Fitting a small helical binder to MazF

How does a small protein hold on to a surface where greasy side chains sit among polar groups and exposed backbone? It has to cover the nonpolar parts while finding partners for the polar groups it shields from water. That was the problem posed by this site on the endoribonuclease MazF from Macrococcus, made up of a helix, a short strand and stretches of loop.

The target had this sequence: MVEQGTIIKLDLNPTKGKEQAGYRPALVISNKDFNEFTNLVILCPISTTSNSFPLHINLEDNLFTKGKVLCQHPKTIDLNTREYKTIEKVSDEFLNKICTIVSACILPINQ

We started from this 80-residue minibinder: SEEEYRKVFREFLEALKEGNNEKLSELLNALDSIASAFLVRMMIYFKKKHPNDEEMEKLFEEFVDQFIKFASGEESFSLQ

Structure prediction before any mutation:
Amino acid sequence: MVEQGTIIKLDLNPTKGKEQAGYRPALVISNKDFNEFTNLVILCPISTTSNSFPLHINLEDNLFTKGKVLCQHPKTIDLNTREYKTIEKVSDEFLNKICTIVSACILPINQ
Amino acid sequence: SEEEYRKVFREFLEALKEGNNEKLSELLNALDSIASAFLVRMMIYFKKKHPNDEEMEKLFEEFVDQFIKFASGEESFSLQ
């Protein structure tokens, strides 16, 4: 099963008005135990054309993959039903930043 | 340092008031993961509640104080 912190390319979601949704990079943020137990992954899309938005986090400069991780768009995907290609792995520090930001969007907010 | 965090968090609040998405993105990209998470939570809260400026300042100081307290107790770090 694909490991946490791996960038993969896959066809995320063909949409009626967005046939340009061919194979796109995405960052796997779910941990290995979740992935193995469920046979699913949770991933965030990576985009090179996104508008400036606070939850769009730039990839590390030293990667082959370029773009921003869309932290507000986590998706659950069954990779067994999808064709995908493993590209590279981000640093543990970058992975932790993305996971922490995504978690901040999910955990209850106290006032 | 505490002073440096307070300065960056202030810059973030001012950018949030102005709707300056470019500056907000710049600050979140530059910060460590924990500081980024606190600012993301503050931003989401303020976008939802639409506090006036006086309320924003009061809540901002509470967020900053909570972050400083959390950061000083590193061994208790876990997802909040």

The structures I will describe were predictions, and each verdict on binding was computed from them, with nothing measured.

At the start, the binder's second helix lay against the target's Pro54, Ile57 and Asn58. Its third helix ran along the target helix from Asn96 to Cys105 and reached the tail around Ile109. A script chose the replacements, all in the binder, and each design was compared with the best one so far, which I will call the baseline.

With N29H, binding was predicted to weaken sharply. The binder's Asn29, in the second helix, had rested against the target's Ile57 and Asn58 and hydrogen-bonded to the Asn58 backbone, while its own backbone bonded to Lys97. With histidine, the binder could not be placed reliably. I would infer that the larger ring could not reproduce the small amide's fit.

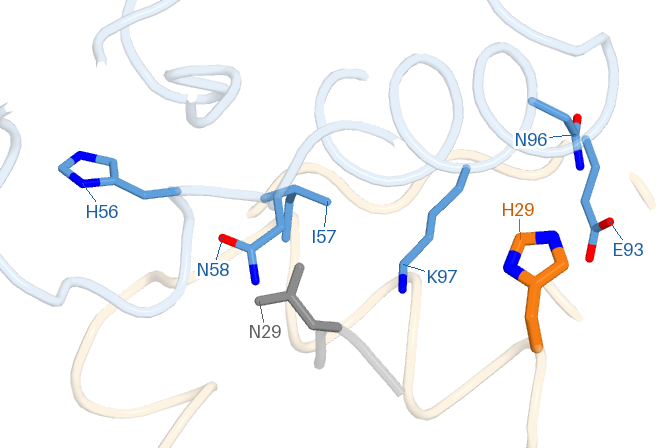
N29H laid onto the earlier design's pose near the target's Ile57, Asn58 and Lys97, with the old side chain gray, the new one orange and target residues blue. Each close-up shows one of several predicted models, with close polar atoms joined by dashes; the text goes by what most predictions agree on, which may be fewer bonds.

R41Y probably left the binder holding the target less tightly. Arg41, in the binder's third helix, had lain across the target's Ala104 and Ile109 and hydrogen-bonded to the backbone of Pro108. Arginine offers a flexible nonpolar stalk with hydrogen-bond donors at its tip. The stiffer tyrosine may have been unable to do both jobs, and its complex was uncertain.

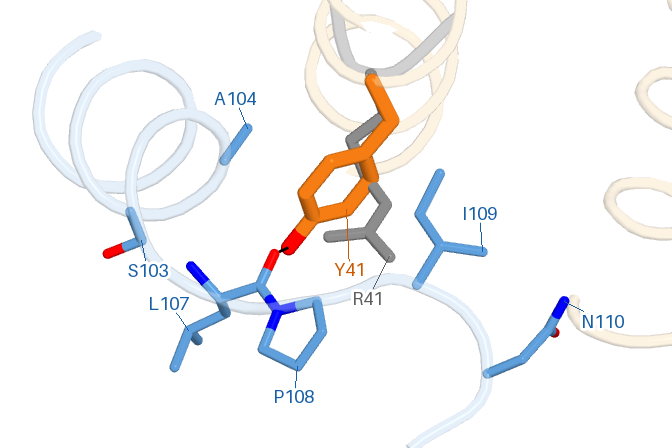
R41Y beside the target's Ala104, Pro108 and Ile109.

R41F likely made a poorer binder than the baseline, again without a dependable pose. Phenylalanine could in principle cover the target's Ala104 and Ile109, but its ring had no donor to offer the Pro108 backbone.

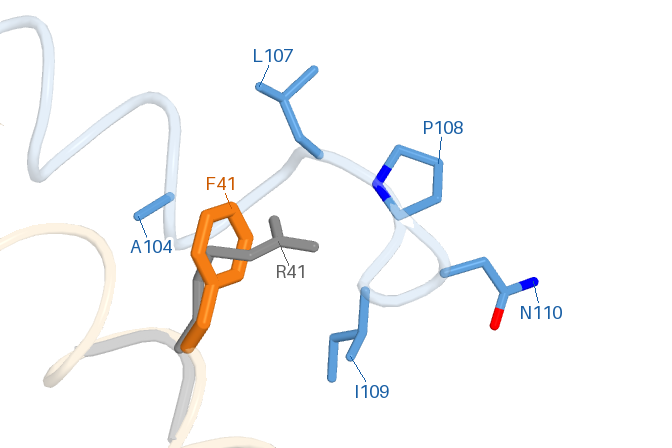
R41F with the target's Ala104 and the stretch from Leu107 to Asn110.

Set against the baseline, the M43G design was predicted to bind less well. The binder's Met43 had reached from the third helix to the target's Pro54, and with glycine the docking became unclear. Glycine removes the nonpolar side chain and also tends to loosen a helix, so either could have contributed.

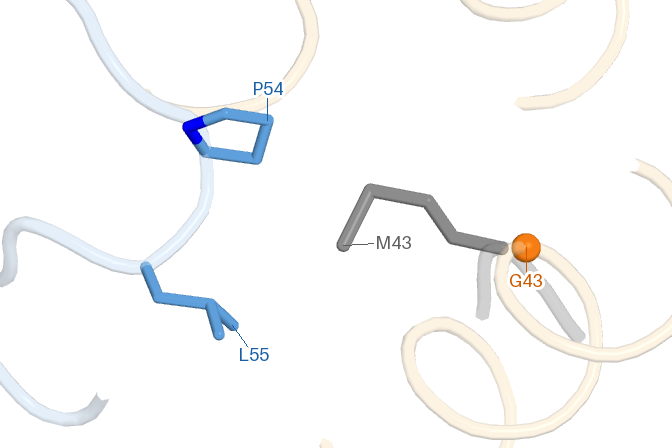
M43G near the target's Pro54 and Leu55.

The binder carrying E22D and I44V showed a loss of predicted affinity. Its Glu22 had only grazed the target's Ser52, whereas its Ile44 had sat against Cys105 and Ile109. Both side chains became shorter, and no trustworthy complex emerged. Lost reach at position 44 was a plausible cause, but the two replacements could not be separated.

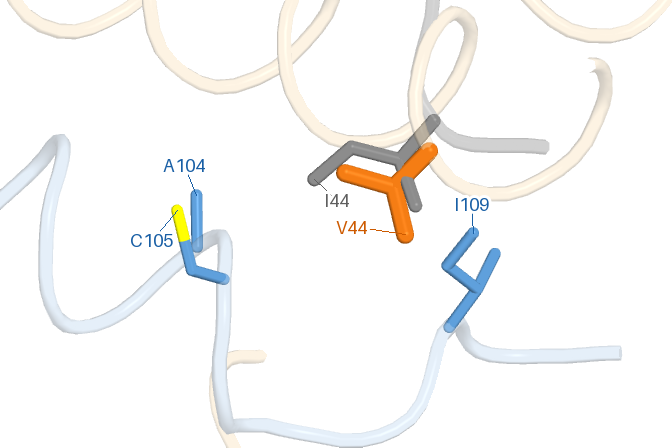
I44V among the target's Ala104, Cys105 and Ile109.

In the Y45T design, modelled recognition of the target was essentially intact. Tyr45, in the binder's third helix, had leaned on the target's Ile109 and Gln111, while threonine merely brushed Ile109. The ring's contacts apparently added little, but with no gain the baseline kept its tyrosine.

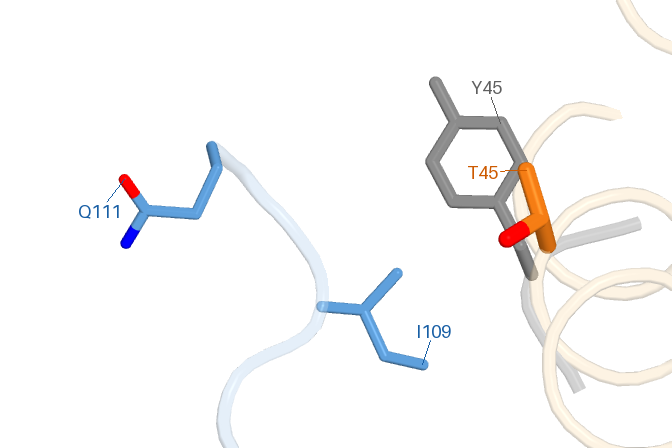
Y45T next to the target's Ile109 and Gln111.

When A37T and E62H were applied together, the hold on the target was expected to weaken. The binder's Ala37 had lightly touched the target's Thr100 and Ala104, and its Glu62, in the fourth helix, had no lasting contact. The new design had no clear pose. A branched threonine may have crowded the two helices, though the histidine could also have mattered.

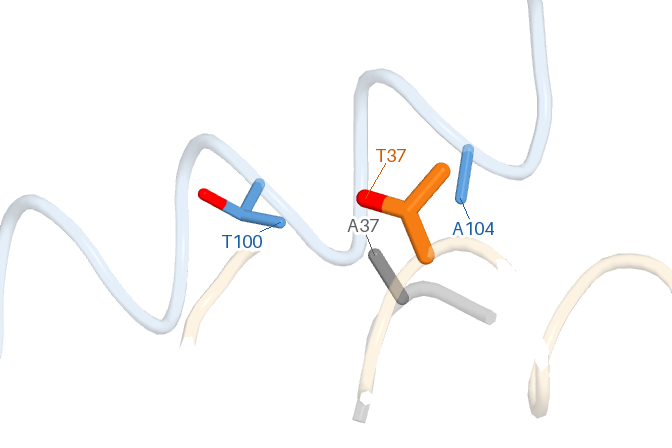
A37T facing the target's Thr100 and Ala104.

Probably, N29H with S36E left the binder gripping far less tightly, and its placement was unresolved. Besides giving up the Asn29 side chain's bond to the target's Asn58, this design put a charge where the binder's Ser36 had met the nonpolar Ile101. That looked unfavorable, but N29H alone had already caused a large drop, so we learned little about the glutamate.

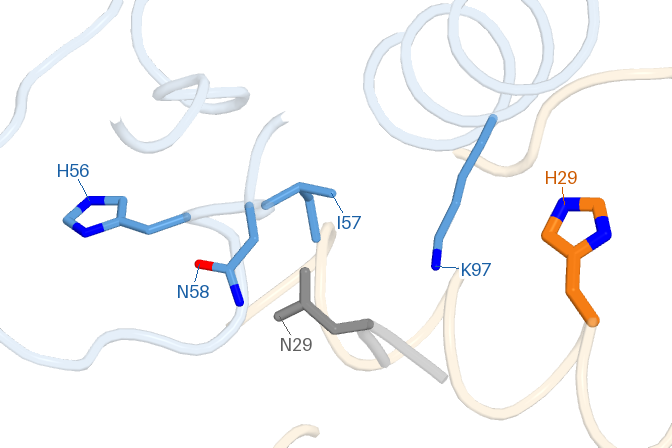
N29H laid onto the earlier design's pose beside the target's His56, Ile57, Asn58 and Lys97.

L24Q likely gave a much poorer binder than the baseline. Leu24, in the binder's second helix, had nestled against the target's Pro54, and glutamine yielded no convincing complex. A proline ring offers mostly hydrocarbon surface, so a polar amide would presumably give up water there and get little in return.

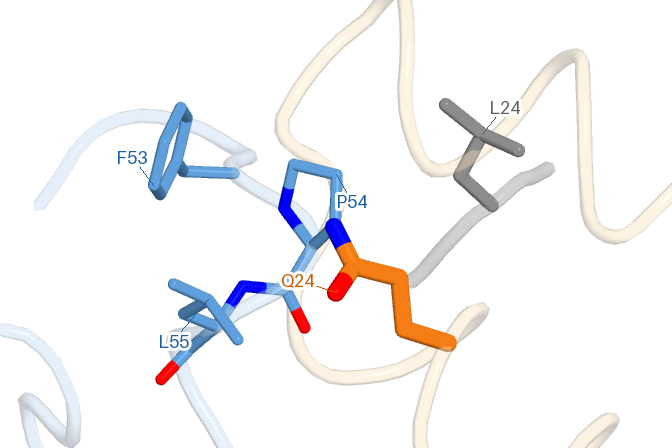
L24Q laid onto the earlier design's pose near the target's Phe53, Pro54 and Leu55.

Compared with the baseline, the I44Y design came out inferior in computed binding. The binder's isoleucine had fitted against the target's Cys105 and Ile109, but with tyrosine the arrangement was in doubt. A long ring ending in a hydroxyl may have been too much for that nonpolar spot.

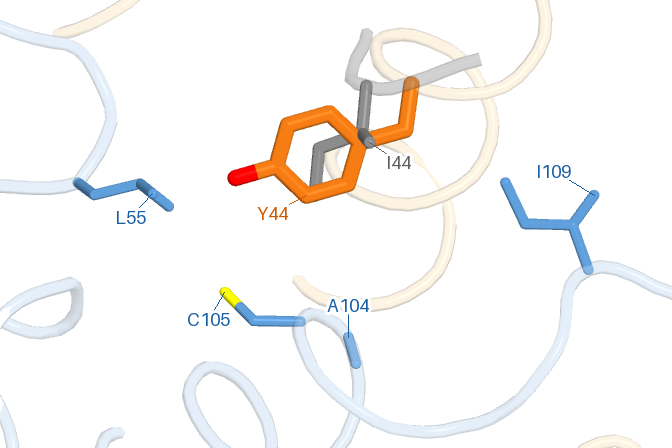
I44Y with the target's Leu55, Ala104, Cys105 and Ile109.

The binder carrying L59D showed about the same predicted affinity as the baseline. Neither leucine nor aspartate at this fourth-helix position kept up contact with the target, which may be why so drastic a change in chemistry passed unnoticed. It was not carried forward.

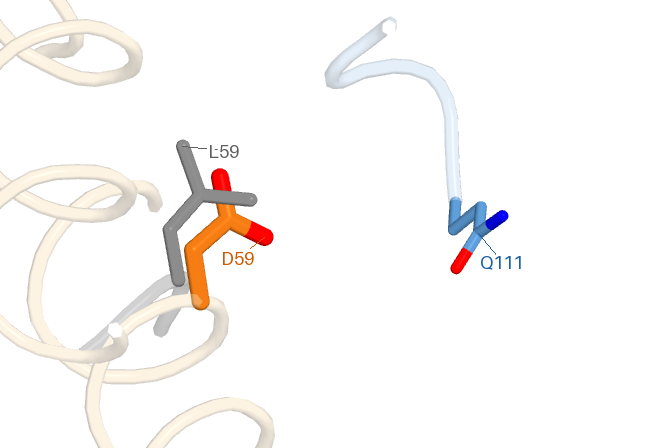
L59D shown with the target's Gln111.

In the R41W design, predicted recognition was poorer. The binder's arginine had covered the target's Ala104 and Ile109, and tryptophan produced no settled pose. Its ring does carry a donor, but on a broad, rigid frame that presumably could not reach the Pro108 backbone as arginine had.

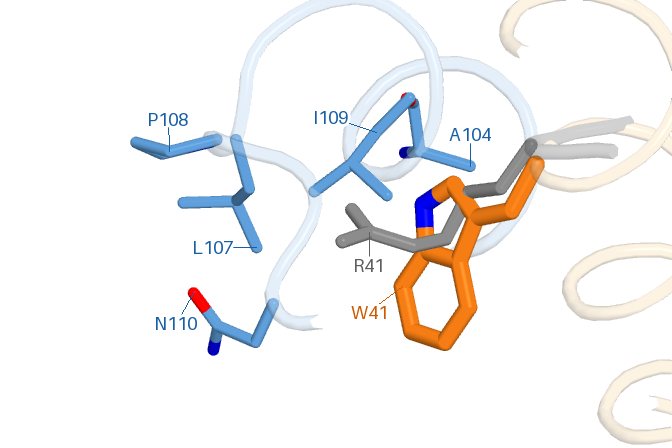
R41W near the target's Ala104, Pro108 and Ile109.

With L28E, binding was expected to weaken greatly. The binder's Leu28, in the second helix, had touched the target's Pro54 with its side chain and bonded to Lys97 through its backbone. With glutamate, the binder found no reliable position. The likely cost was burying a charge in nonpolar surroundings.

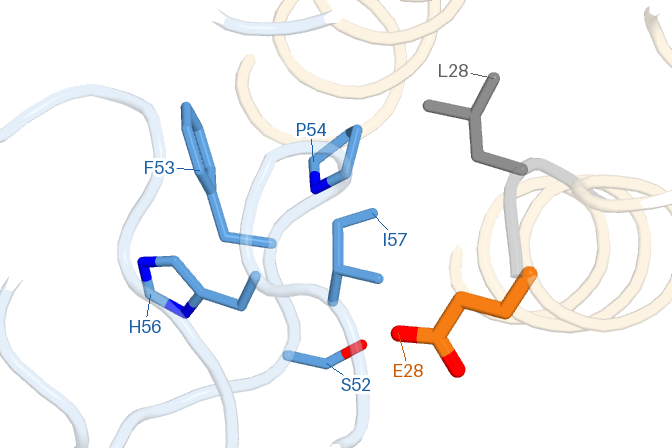
L28E laid onto the earlier design's pose near the target's Phe53, Pro54 and Ile57.

S33Y with Y45S probably left the binder attached less tightly, and the complex was poorly defined. The binder's Ser33 had hydrogen-bonded to the target's Asn96 and rested on Lys97, while its Tyr45 had met Ile109 and Gln111. Since threonine had been tolerated at position 45, I would suspect the bulk of Tyr33, although neither replacement was tested alone.

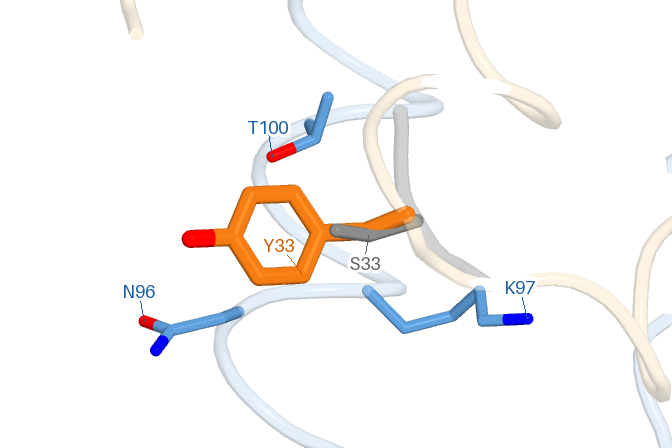
S33Y against the target's Asn96, Lys97 and Thr100.

I44L with K48R likely made a better binder, and this design became the baseline. The binder's Ile44 had contacted the target's Cys105 and Ile109, whereas Leu44 kept only Ile109. At position 48, neither lysine nor arginine engaged the target consistently. Leucine suits a helix better than isoleucine does, but the contacts did not explain the gain, and neither replacement could claim it alone.

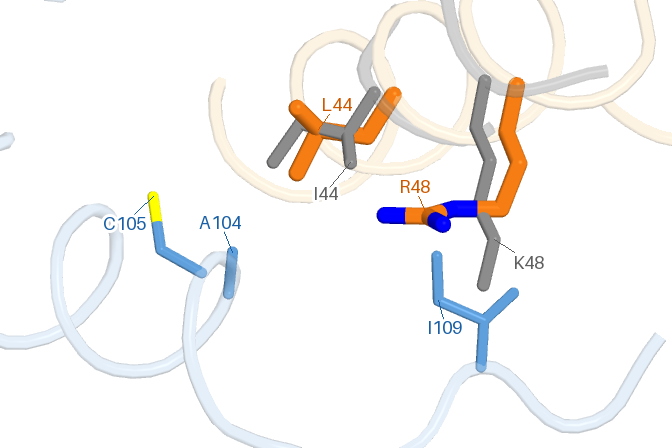
I44L and K48R with the target's Ala104, Cys105 and Ile109.

Set against this new baseline, the R41L design was predicted to bind far worse. The binder's Arg41 had by now been bonding to the backbones of both Leu107 and Pro108 in the target, while still covering Ala104 and Ile109. Leucine could make no such bonds, and the pose became unreliable. Together with the aromatic replacements, this suggested that the site needed arginine's reach and polar tip.

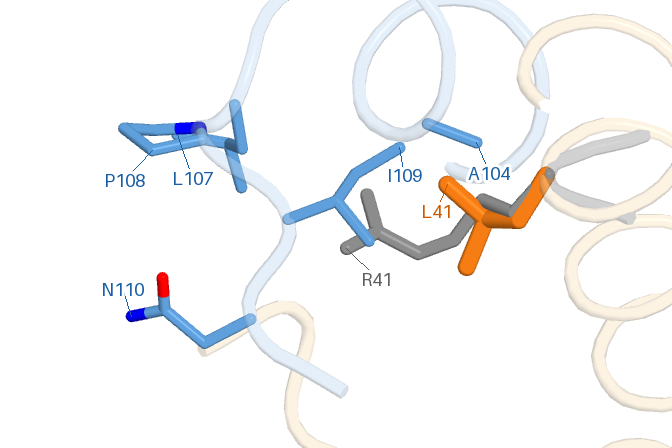
R41L beside the target's Ala104, Leu107, Pro108 and Ile109.

The binder carrying L28V showed a gain in predicted affinity and became the baseline, with Leu44 and Arg48 retained. Val28 kept the backbone bond to the target's Lys97 but gave up leucine's contact with Pro54, and the binder's Asn21 lost touch with Ser52. Those losses did not account for an improvement. Perhaps a smaller side chain let the helix settle more comfortably while staying nonpolar, as glutamate had not.

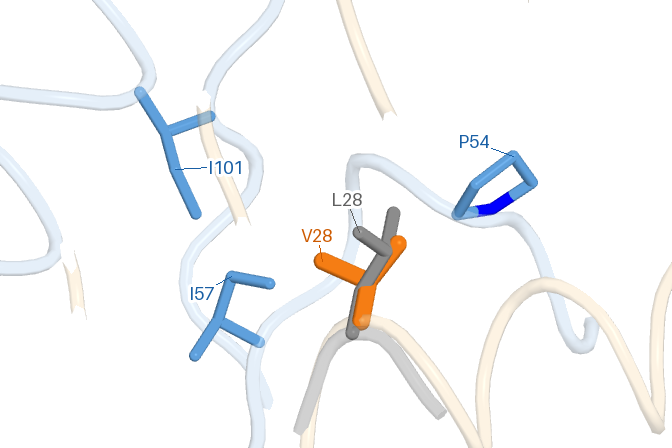
L28V among the target's Pro54, Ile57 and Ile101.

In the S33A design, computed recognition of the target was better, and the replacement was kept. The binder's Ser33 had hydrogen-bonded to the target's Asn96 and lain against Lys97 and Thr100. Alanine lost that bond but sat against all of these residues. A small, helix-favoring methyl group apparently served better than the hydroxyl, which also fitted my suspicion that tyrosine had been too large.

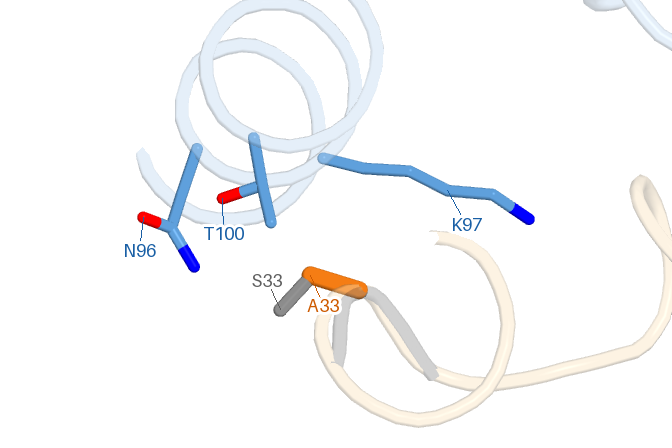
S33A facing the target's Asn96, Lys97 and Thr100.

That design was the best overall. It carried L28V, S33A, I44L and K48R, had a confidently modelled interface, and was predicted to bind far better than the starting design.

Its sequence was: SEEEYRKVFREFLEALKEGNNEKLSELVNALDAIASAFLVRMMLYFKRKHPNDEEMEKLFEEFVDQFIKFASGEESFSLQ

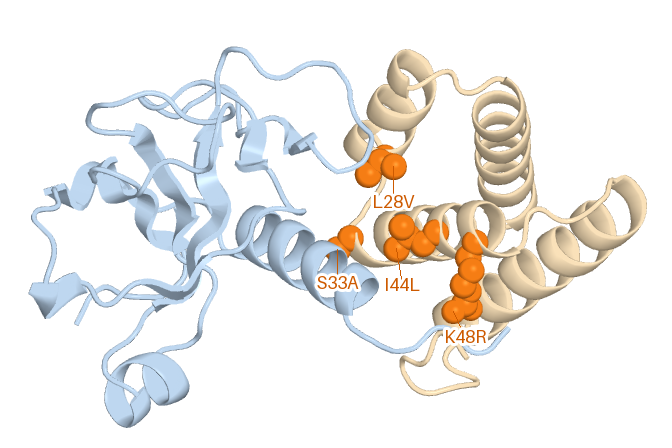
The whole final complex, with the target pale blue, the binder pale orange and the side chains that differ from the start as orange spheres.

So what did this target want from a binder? The predictions favored nonpolar cover for the target's Pro54, supplied by the binder's Leu24 and Met43, with Val40 against the neighboring Leu55. They favored a compact amide at binder position 29, where asparagine finally bonded to the backbones of the target's His56 and Asn58. At position 41 they favored arginine, lying over Ala104 and Ile109 and bonding to the backbones of Leu107 and Pro108.

Near the target's helix, the preference was for modest, nonpolar side chains: valine at binder position 28 and alanine at 33, with the backbone of binder residues 28, 29 and 31 bonding to Lys97. Leucine at 44 and arginine at 48 were favored only as a pair, and neither was a clear contact in the final complex. Positions 45 and 59 each tolerated a very different residue.

What the predictions argued against was a polar side chain at 24, a negative charge at 28, histidine at 29, an aromatic ring or leucine at 41, glycine at 43 and tyrosine at 44. Above all, they favored keeping the hydrogen bonds to the target's exposed backbone and fitting the nonpolar side chains around them without adding bulk.